# Editing a minibinder against an exonuclease domain-containing protein

The target is an exonuclease domain-containing protein from Gammaproteobacteria.

Target sequence: MYNFIDVEASGFGAGSYPIEVGVAMASGQMHCTLIRPEDDWVHWNEDAAAIHGIPRDILLVKGKSALKVAMLLNEWLDGETVYSDAWGNDSCWLAMLYEEASIRQRFKIDSVVSLMSQQQMAQWHQKKNSVIQNMQLQRHRASSDALILQTTLTELQSQ

Starting binder: HRRLRLSPSEAERVREAARELIAAQSPEAVLKAVYNALFEQAEDGTYGRPWIRFHRRVKAAADRGEATSETLRRLVEELIREMQ

The predicted pose of the binder on its target:
């Protein structure tokens, strides 16, 4: 069992920033937290907002500071590796979080591809879609999406 | 906390980690190789604004279809310069 992370953002592209992070721990614990946007984090993609369903004003009221989120992630994942299926985006969004928090990221983020054979990689998207269909009522939260990734890998590795 | 500064030997490890991936014109693979090389070097944290800018510049070049070996090599050298 592996640790998985999913990061939701204000959108894609230049200027995007993280707004929610979810972790599915190898232990079975689940964590999810909203991230309060910094004053200079002003990017907002309406199509992305329609998907994640989190208005920016909710992030400003309910989100935890970048420092608090970075400290929580360090507490949960200290010395561990966490895996992602969107490494390019998630690694950059975490880097933005830790730059604002001004503390060291105490865990590594890697691509789920590093855990798979070529045959498993070829099956990844089909298996993920199957898992999503089975968990459809739990979508649109970062912790639910992290669990979907973890479940997908587990099913591929048990065949 | 203190921003990472690369020694000459650390800079060379970053170049070496990226060398074949630059030749292959594989921008996401270059990003990951550089990320891993920086993570292995840092005790205090590796992910300052130089790496964020590098990441975004590589993705921007890739999105425009401009992630040539020449462009990727230049961006890696710019990152190294900013971190020294």

All structures and effects on binding here are computed rather than measured, reflecting how a structure prediction model judges the interface.

## Glutamine in place of Phe39 and Glu43, glutamate in place of Asp44, valine in place of Trp51

Q: What do these edits across helix 2, the following loop and helix 3 do together?

A: They are predicted to weaken binding, so the starting design stays. Phe39 rests against the target's Phe107 and Lys108, which glutamine only grazes, and binder Tyr35 loses its contacts with target Gln105 and Ile109. Gains, including a backbone hydrogen bond from Gln43 to target Arg104, apparently fail to compensate, though no single edit can be blamed.

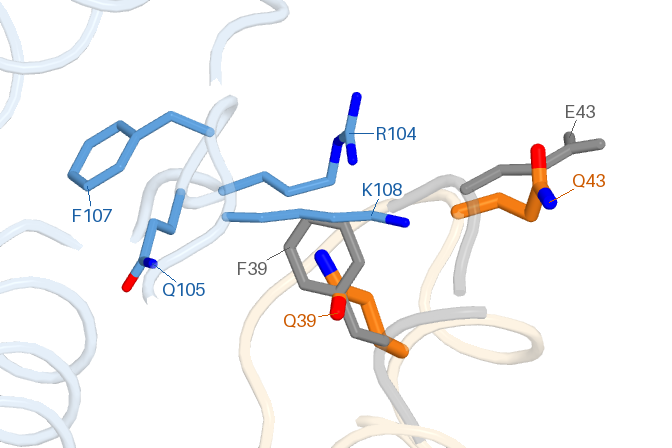
Glutamine in place of Phe39 and Glu43 near target Arg104, Phe107 and Lys108, with old side chains gray, new ones orange and target residues blue. Each close-up shows one of several predicted models, with close polar atoms joined by dashes; only those that persist from model to model count as bonds in the text.

## Tyrosine in place of Trp51

Q: How does a smaller aromatic ring fare in helix 3?

A: This candidate is a better predicted binder and becomes the best design so far. Tryptophan only brushes the target's Ser91 and Ala95, whereas tyrosine settles against Ala95. The single ring may fit this helical surface more closely.

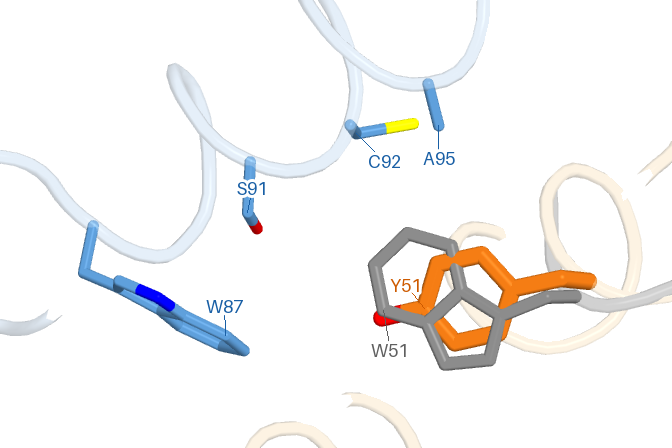
Tyrosine in place of Trp51, beside target Ser91 and Ala95.

## Glycine in place of Glu43

Q: What follows from removing this loop side chain?

A: Binding is predicted to weaken, and Glu43 stays. Its faint contact with target Arg104 disappears, as does the hydrogen bond from binder Thr46 to target Glu99. Glycine's flexibility may unsettle this version of the loop.

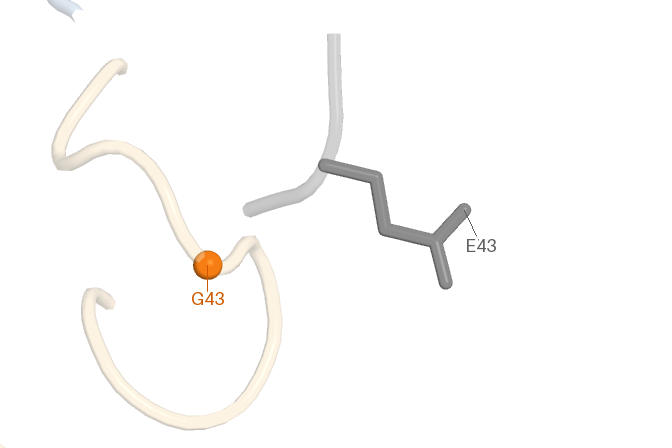
Glycine in place of Glu43, with the old binder overlaid on the new pose.

## Tyrosine in place of Glu40

Q: What if this helix 2 acid becomes aromatic?

A: The candidate is expected to be a weaker binder and is dropped. Tyrosine hydrogen-bonds to target Lys108, which glutamate hardly contacts. Losing a negative charge near that lysine may cost more than the new bond provides.

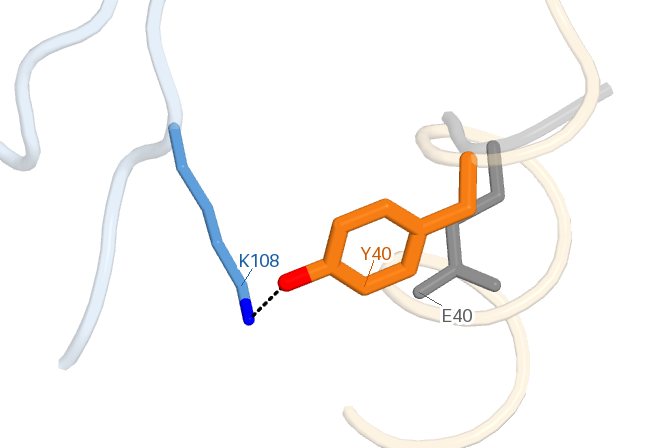
Tyrosine in place of Glu40, beside target Lys108.

## Alanine in place of Gly45

Q: Does adding a methyl group to the loop matter?

A: Predicted binding is about the same, so Gly45 stays. Binder Ala42 and Thr46 lose contacts with target Arg104, Glu99 and Ser102, while binder His1 gains a hydrogen bond to the Ser102 backbone. These shifts may offset one another, and alanine itself finds no lasting partner.

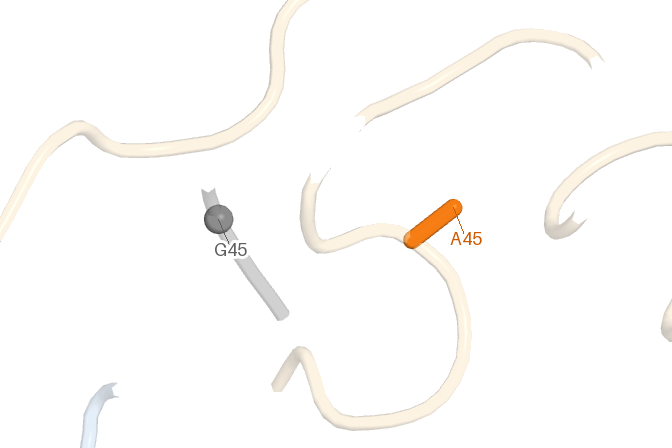
Alanine in place of Gly45, with the old binder overlaid on the new pose.

## Asparagine in place of His55

Q: How does a small amide compare with a ring here in helix 3?

A: It is predicted to strengthen binding and is carried forward. Asparagine preserves the hydrogen bond to the target's Gly88 backbone and the packing against Cys92. Its smaller size may let neighbours draw closer: binder Tyr51 now hydrogen-bonds to target Ser91, and binder Ile52 reaches Cys92 while leaving Glu99.

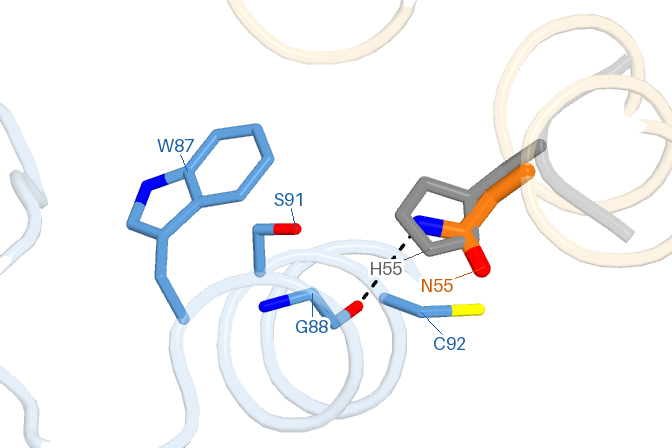
Asparagine in place of His55, near target Gly88, Ser91 and Cys92.

## Tryptophan in place of Tyr35

Q: What does a larger ring do in helix 2?

A: The result is a better predicted binder, and tryptophan is kept. Like tyrosine, it lies against target Trp87 and Ile109, but it trades a hydrogen bond to Gln105 for contact with Lys108. The broader ring probably covers this largely nonpolar patch more fully.

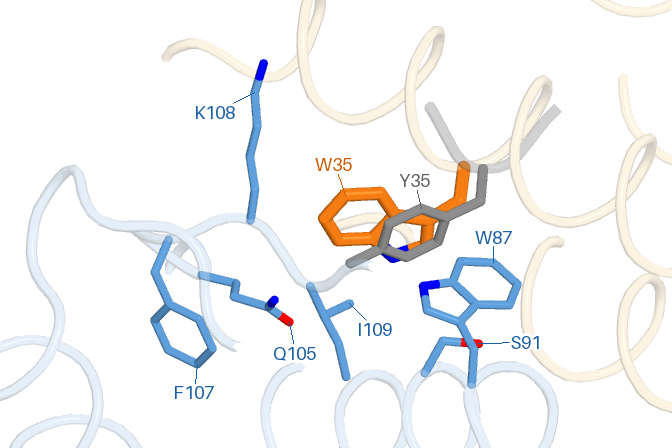
Tryptophan in place of Tyr35, among target Trp87, Gln105, Lys108 and Ile109.

## Phenylalanine in place of Tyr51

Q: What happens when this helix 3 ring loses its hydroxyl?

A: The candidate is a far poorer predicted binder, so Tyr51 stays. The hydrogen bond to target Ser91 vanishes, and the ring now only skims Ala95. The hydroxyl likely both supplies a polar contact and holds the ring in position.

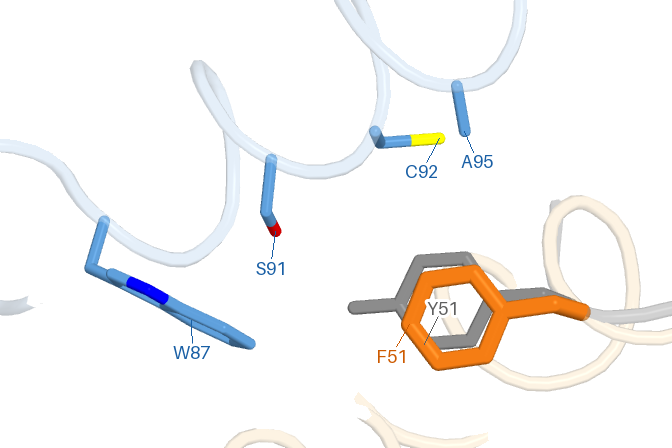
Phenylalanine in place of Tyr51, beside target Ser91 and Ala95.

## Valine in place of Phe39

Q: How does a small, branched side chain fare at this helix 2 position?

A: It is predicted to weaken binding greatly and is rejected. Phe39 spans target Arg104, Phe107 and Lys108, with a backbone hydrogen bond to Arg104. Valine may be too short to cover that surface, but the complex cannot be modelled reliably, so its contacts are unknown.

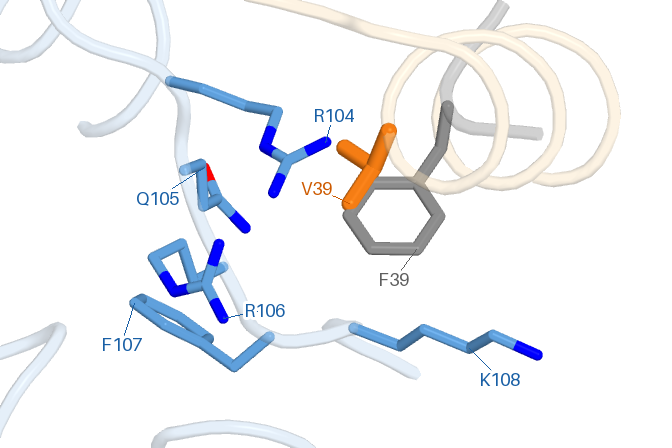
Valine in place of Phe39, with target Arg104, Phe107 and Lys108.

## Glutamate in place of Phe39

Q: What about a negative charge at the same position?

A: This candidate is also expected to be a far weaker binder, and Phe39 remains. Although target Arg104 and Lys108 are positively charged, no trustworthy binding arrangement emerges. Opposite charge apparently cannot replace the ring's flat packing surface.

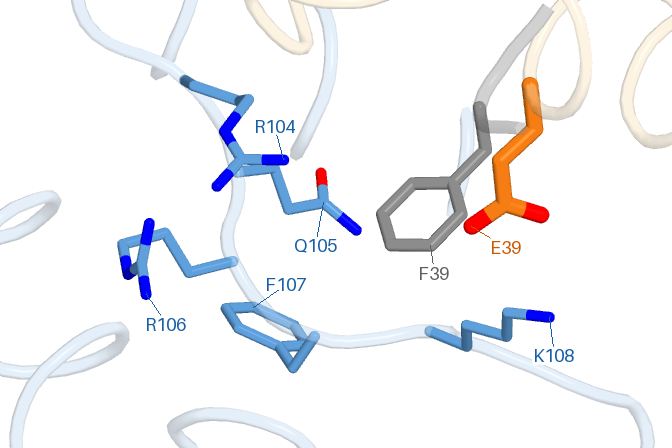
Glutamate in place of Phe39, with target Arg104, Phe107 and Lys108.

## Histidine in place of Phe39, glycine in place of Glu43, lysine in place of Gly45, phenylalanine in place of Lys59

Q: How does this combination across helix 2, the loop and helix 3 fare?

A: It is predicted to strengthen binding, and all four edits enter the best design so far. Phe59 lies against target Gly88 and Asn89, where lysine makes hydrogen bonds. Gly43 gains a backbone hydrogen bond to target Arg104, which Lys45 merely brushes, and His39 makes lighter contact than phenylalanine.

No edit can take sole credit. Gly43, unfavorable alone in an earlier design, may be helped by its new neighbours or simply outweighed.

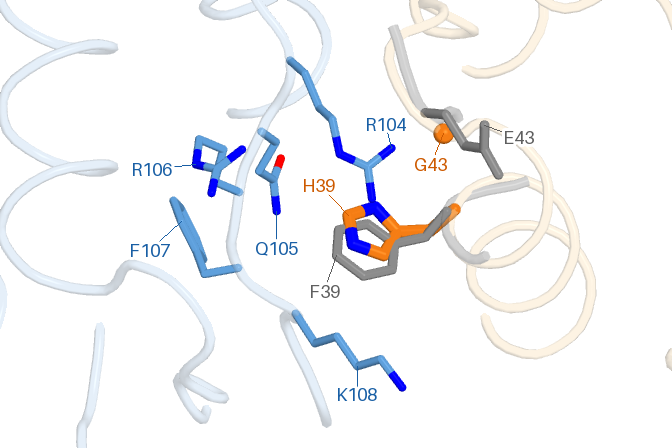
Histidine in place of Phe39 and glycine in place of Glu43, near target Arg104, Phe107 and Lys108.

## Tryptophan in place of Ile52

Q: What does extra bulk do here in helix 3?

A: It gives a much poorer predicted binder, so Ile52 stays. Isoleucine nestles against target Cys92, Ala95 and Met96. Tryptophan gives up Ala95 and reaches Gly15 and the Ser16 backbone, while binder Arg49 loses its salt bridge to target Glu99. Despite new contacts, the large ring probably disturbs a close fit.

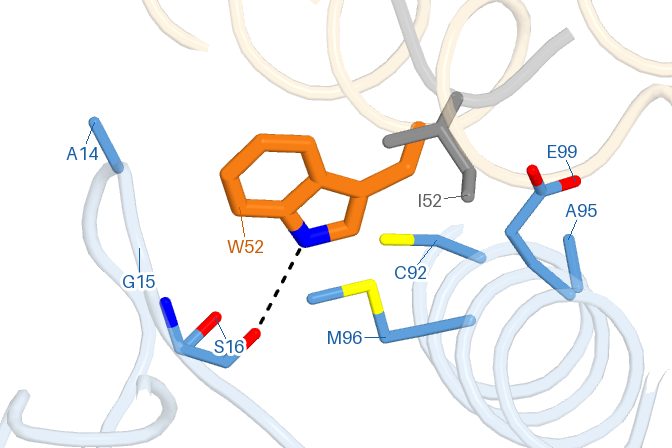
Tryptophan in place of Ile52, among target Gly15, Ser16, Cys92, Ala95 and Met96.

## Valine in place of Phe59

Q: What follows from shrinking this helix 3 side chain?

A: Predicted binding weakens sharply, and Phe59 is retained. Valine makes no stable target contact, leaving Gly88 and Asn89 without the ring's cover, and binder Trp35 slips off target Ile109. Reach seems to matter here, beyond hydrophobicity alone.

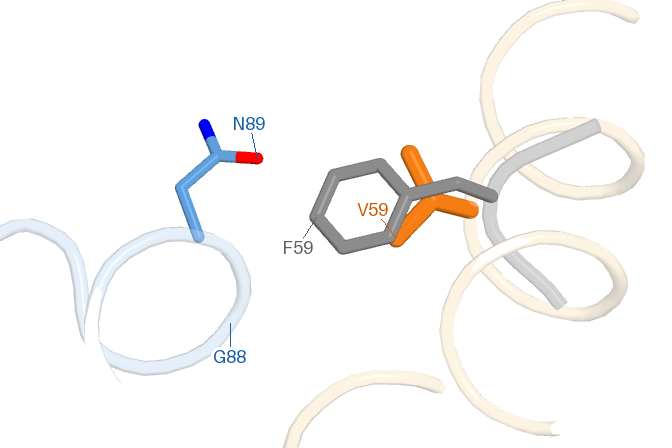
Valine in place of Phe59, near target Gly88 and Asn89.

## Methionine in place of Asn55

Q: How does a longer, nonpolar side chain fare at this helix 3 site?

A: The candidate is expected to be a much weaker binder and is discarded. Methionine's side chain cannot donate asparagine's hydrogen bond to the target's Gly88 backbone, a bond histidine also makes. That is a plausible cause, though the modelled complex is too uncertain to confirm it.

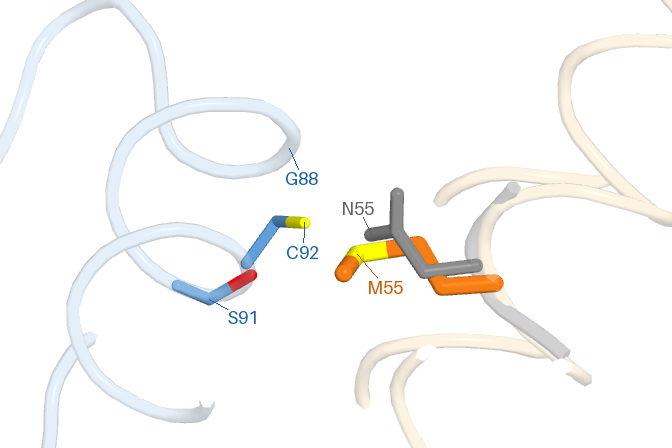
Methionine in place of Asn55, with target Gly88, Ser91 and Cys92.

## Threonine in place of Lys32

Q: What does a short, neutral residue do here in helix 2?

A: It is predicted to weaken binding greatly, so Lys32 stays. Threonine still meets target Trp87 but lacks lysine's salt bridge to Asp110, and binder Trp35 loses contact with target Ile109. Lost charge and lost length may both contribute.

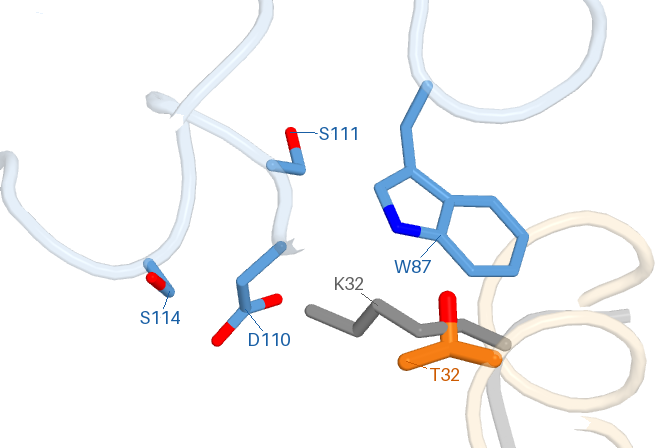
Threonine in place of Lys32, near target Trp87 and Asp110.

## Arginine in place of Lys32, phenylalanine in place of His39, glutamate in place of Gly43, glycine in place of Arg49

Q: What do two reversions and two new helix edits do together?

A: Predicted binding is essentially unchanged, and none is kept. Phe39 restores packing along the target's Arg104 to Lys108 stretch. Arg32 touches target Trp87 and Ser111 without bridging to Asp110, and Gly49 keeps only the backbone hydrogen bond to target Glu99. Better packing may balance the lost salt bridges, but the effects cannot be separated.

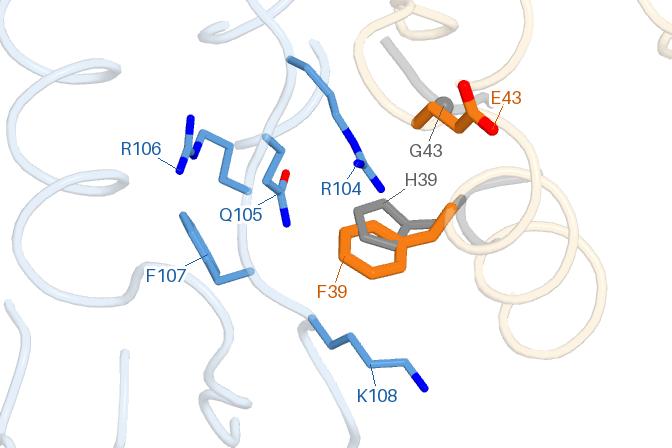
Phenylalanine in place of His39 and glutamate in place of Gly43, near target Arg104, Arg106, Phe107 and Lys108.

## The overall best design

The best design carries Trp35, His39, Gly43, Lys45, Tyr51, Asn55 and Phe59. It is a far better predicted binder than the starting design, and its interface is modelled with confidence.

Final binder: HRRLRLSPSEAERVREAARELIAAQSPEAVLKAVWNALHEQAGDKTYGRPYIRFNRRVFAAADRGEATSETLRRLVEELIREMQ

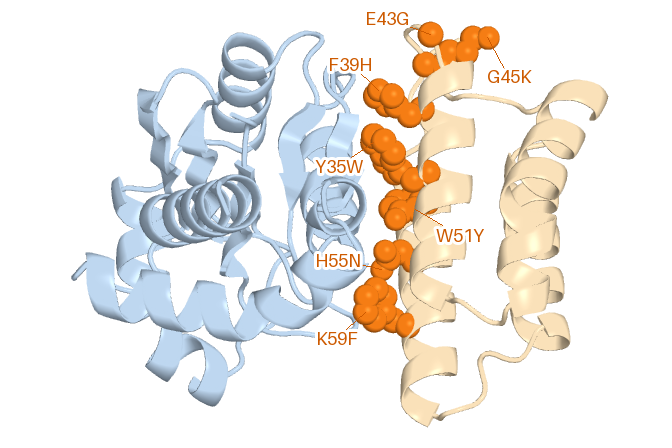
The whole final complex, with the target pale blue, the binder pale orange and side chains that differ from the start as orange spheres.

## What this target wants from a binder

On binder helix 2, the predictions favor covering target Trp87 with Glu28, Leu31, Lys32 and a broad ring at position 35. A long, positive side chain suits position 32, near target Asp110. Glutamate is preferred to tyrosine at position 40 and ultimately forms a salt bridge with target Lys108. Position 39 favors a ring: phenylalanine, or histidine alongside its companion edits.

On binder helix 3, they favor Tyr51 with its hydroxyl toward target Ser91, and compact Ile52 against target Cys92, Ala95 and Met96. Position 55 calls for a small hydrogen-bond donor facing target Gly88, and position 59 for a side chain that reaches Gly88 and Asn89. Binder Arg49 pairs with target Glu99, while binder Arg56 bonds to the backbone of target Gly13 and Ser16.

The predictions argue most strongly against threonine at binder position 32, valine or glutamate at 39, phenylalanine at 51, tryptophan at 52, methionine at 55 and valine at 59.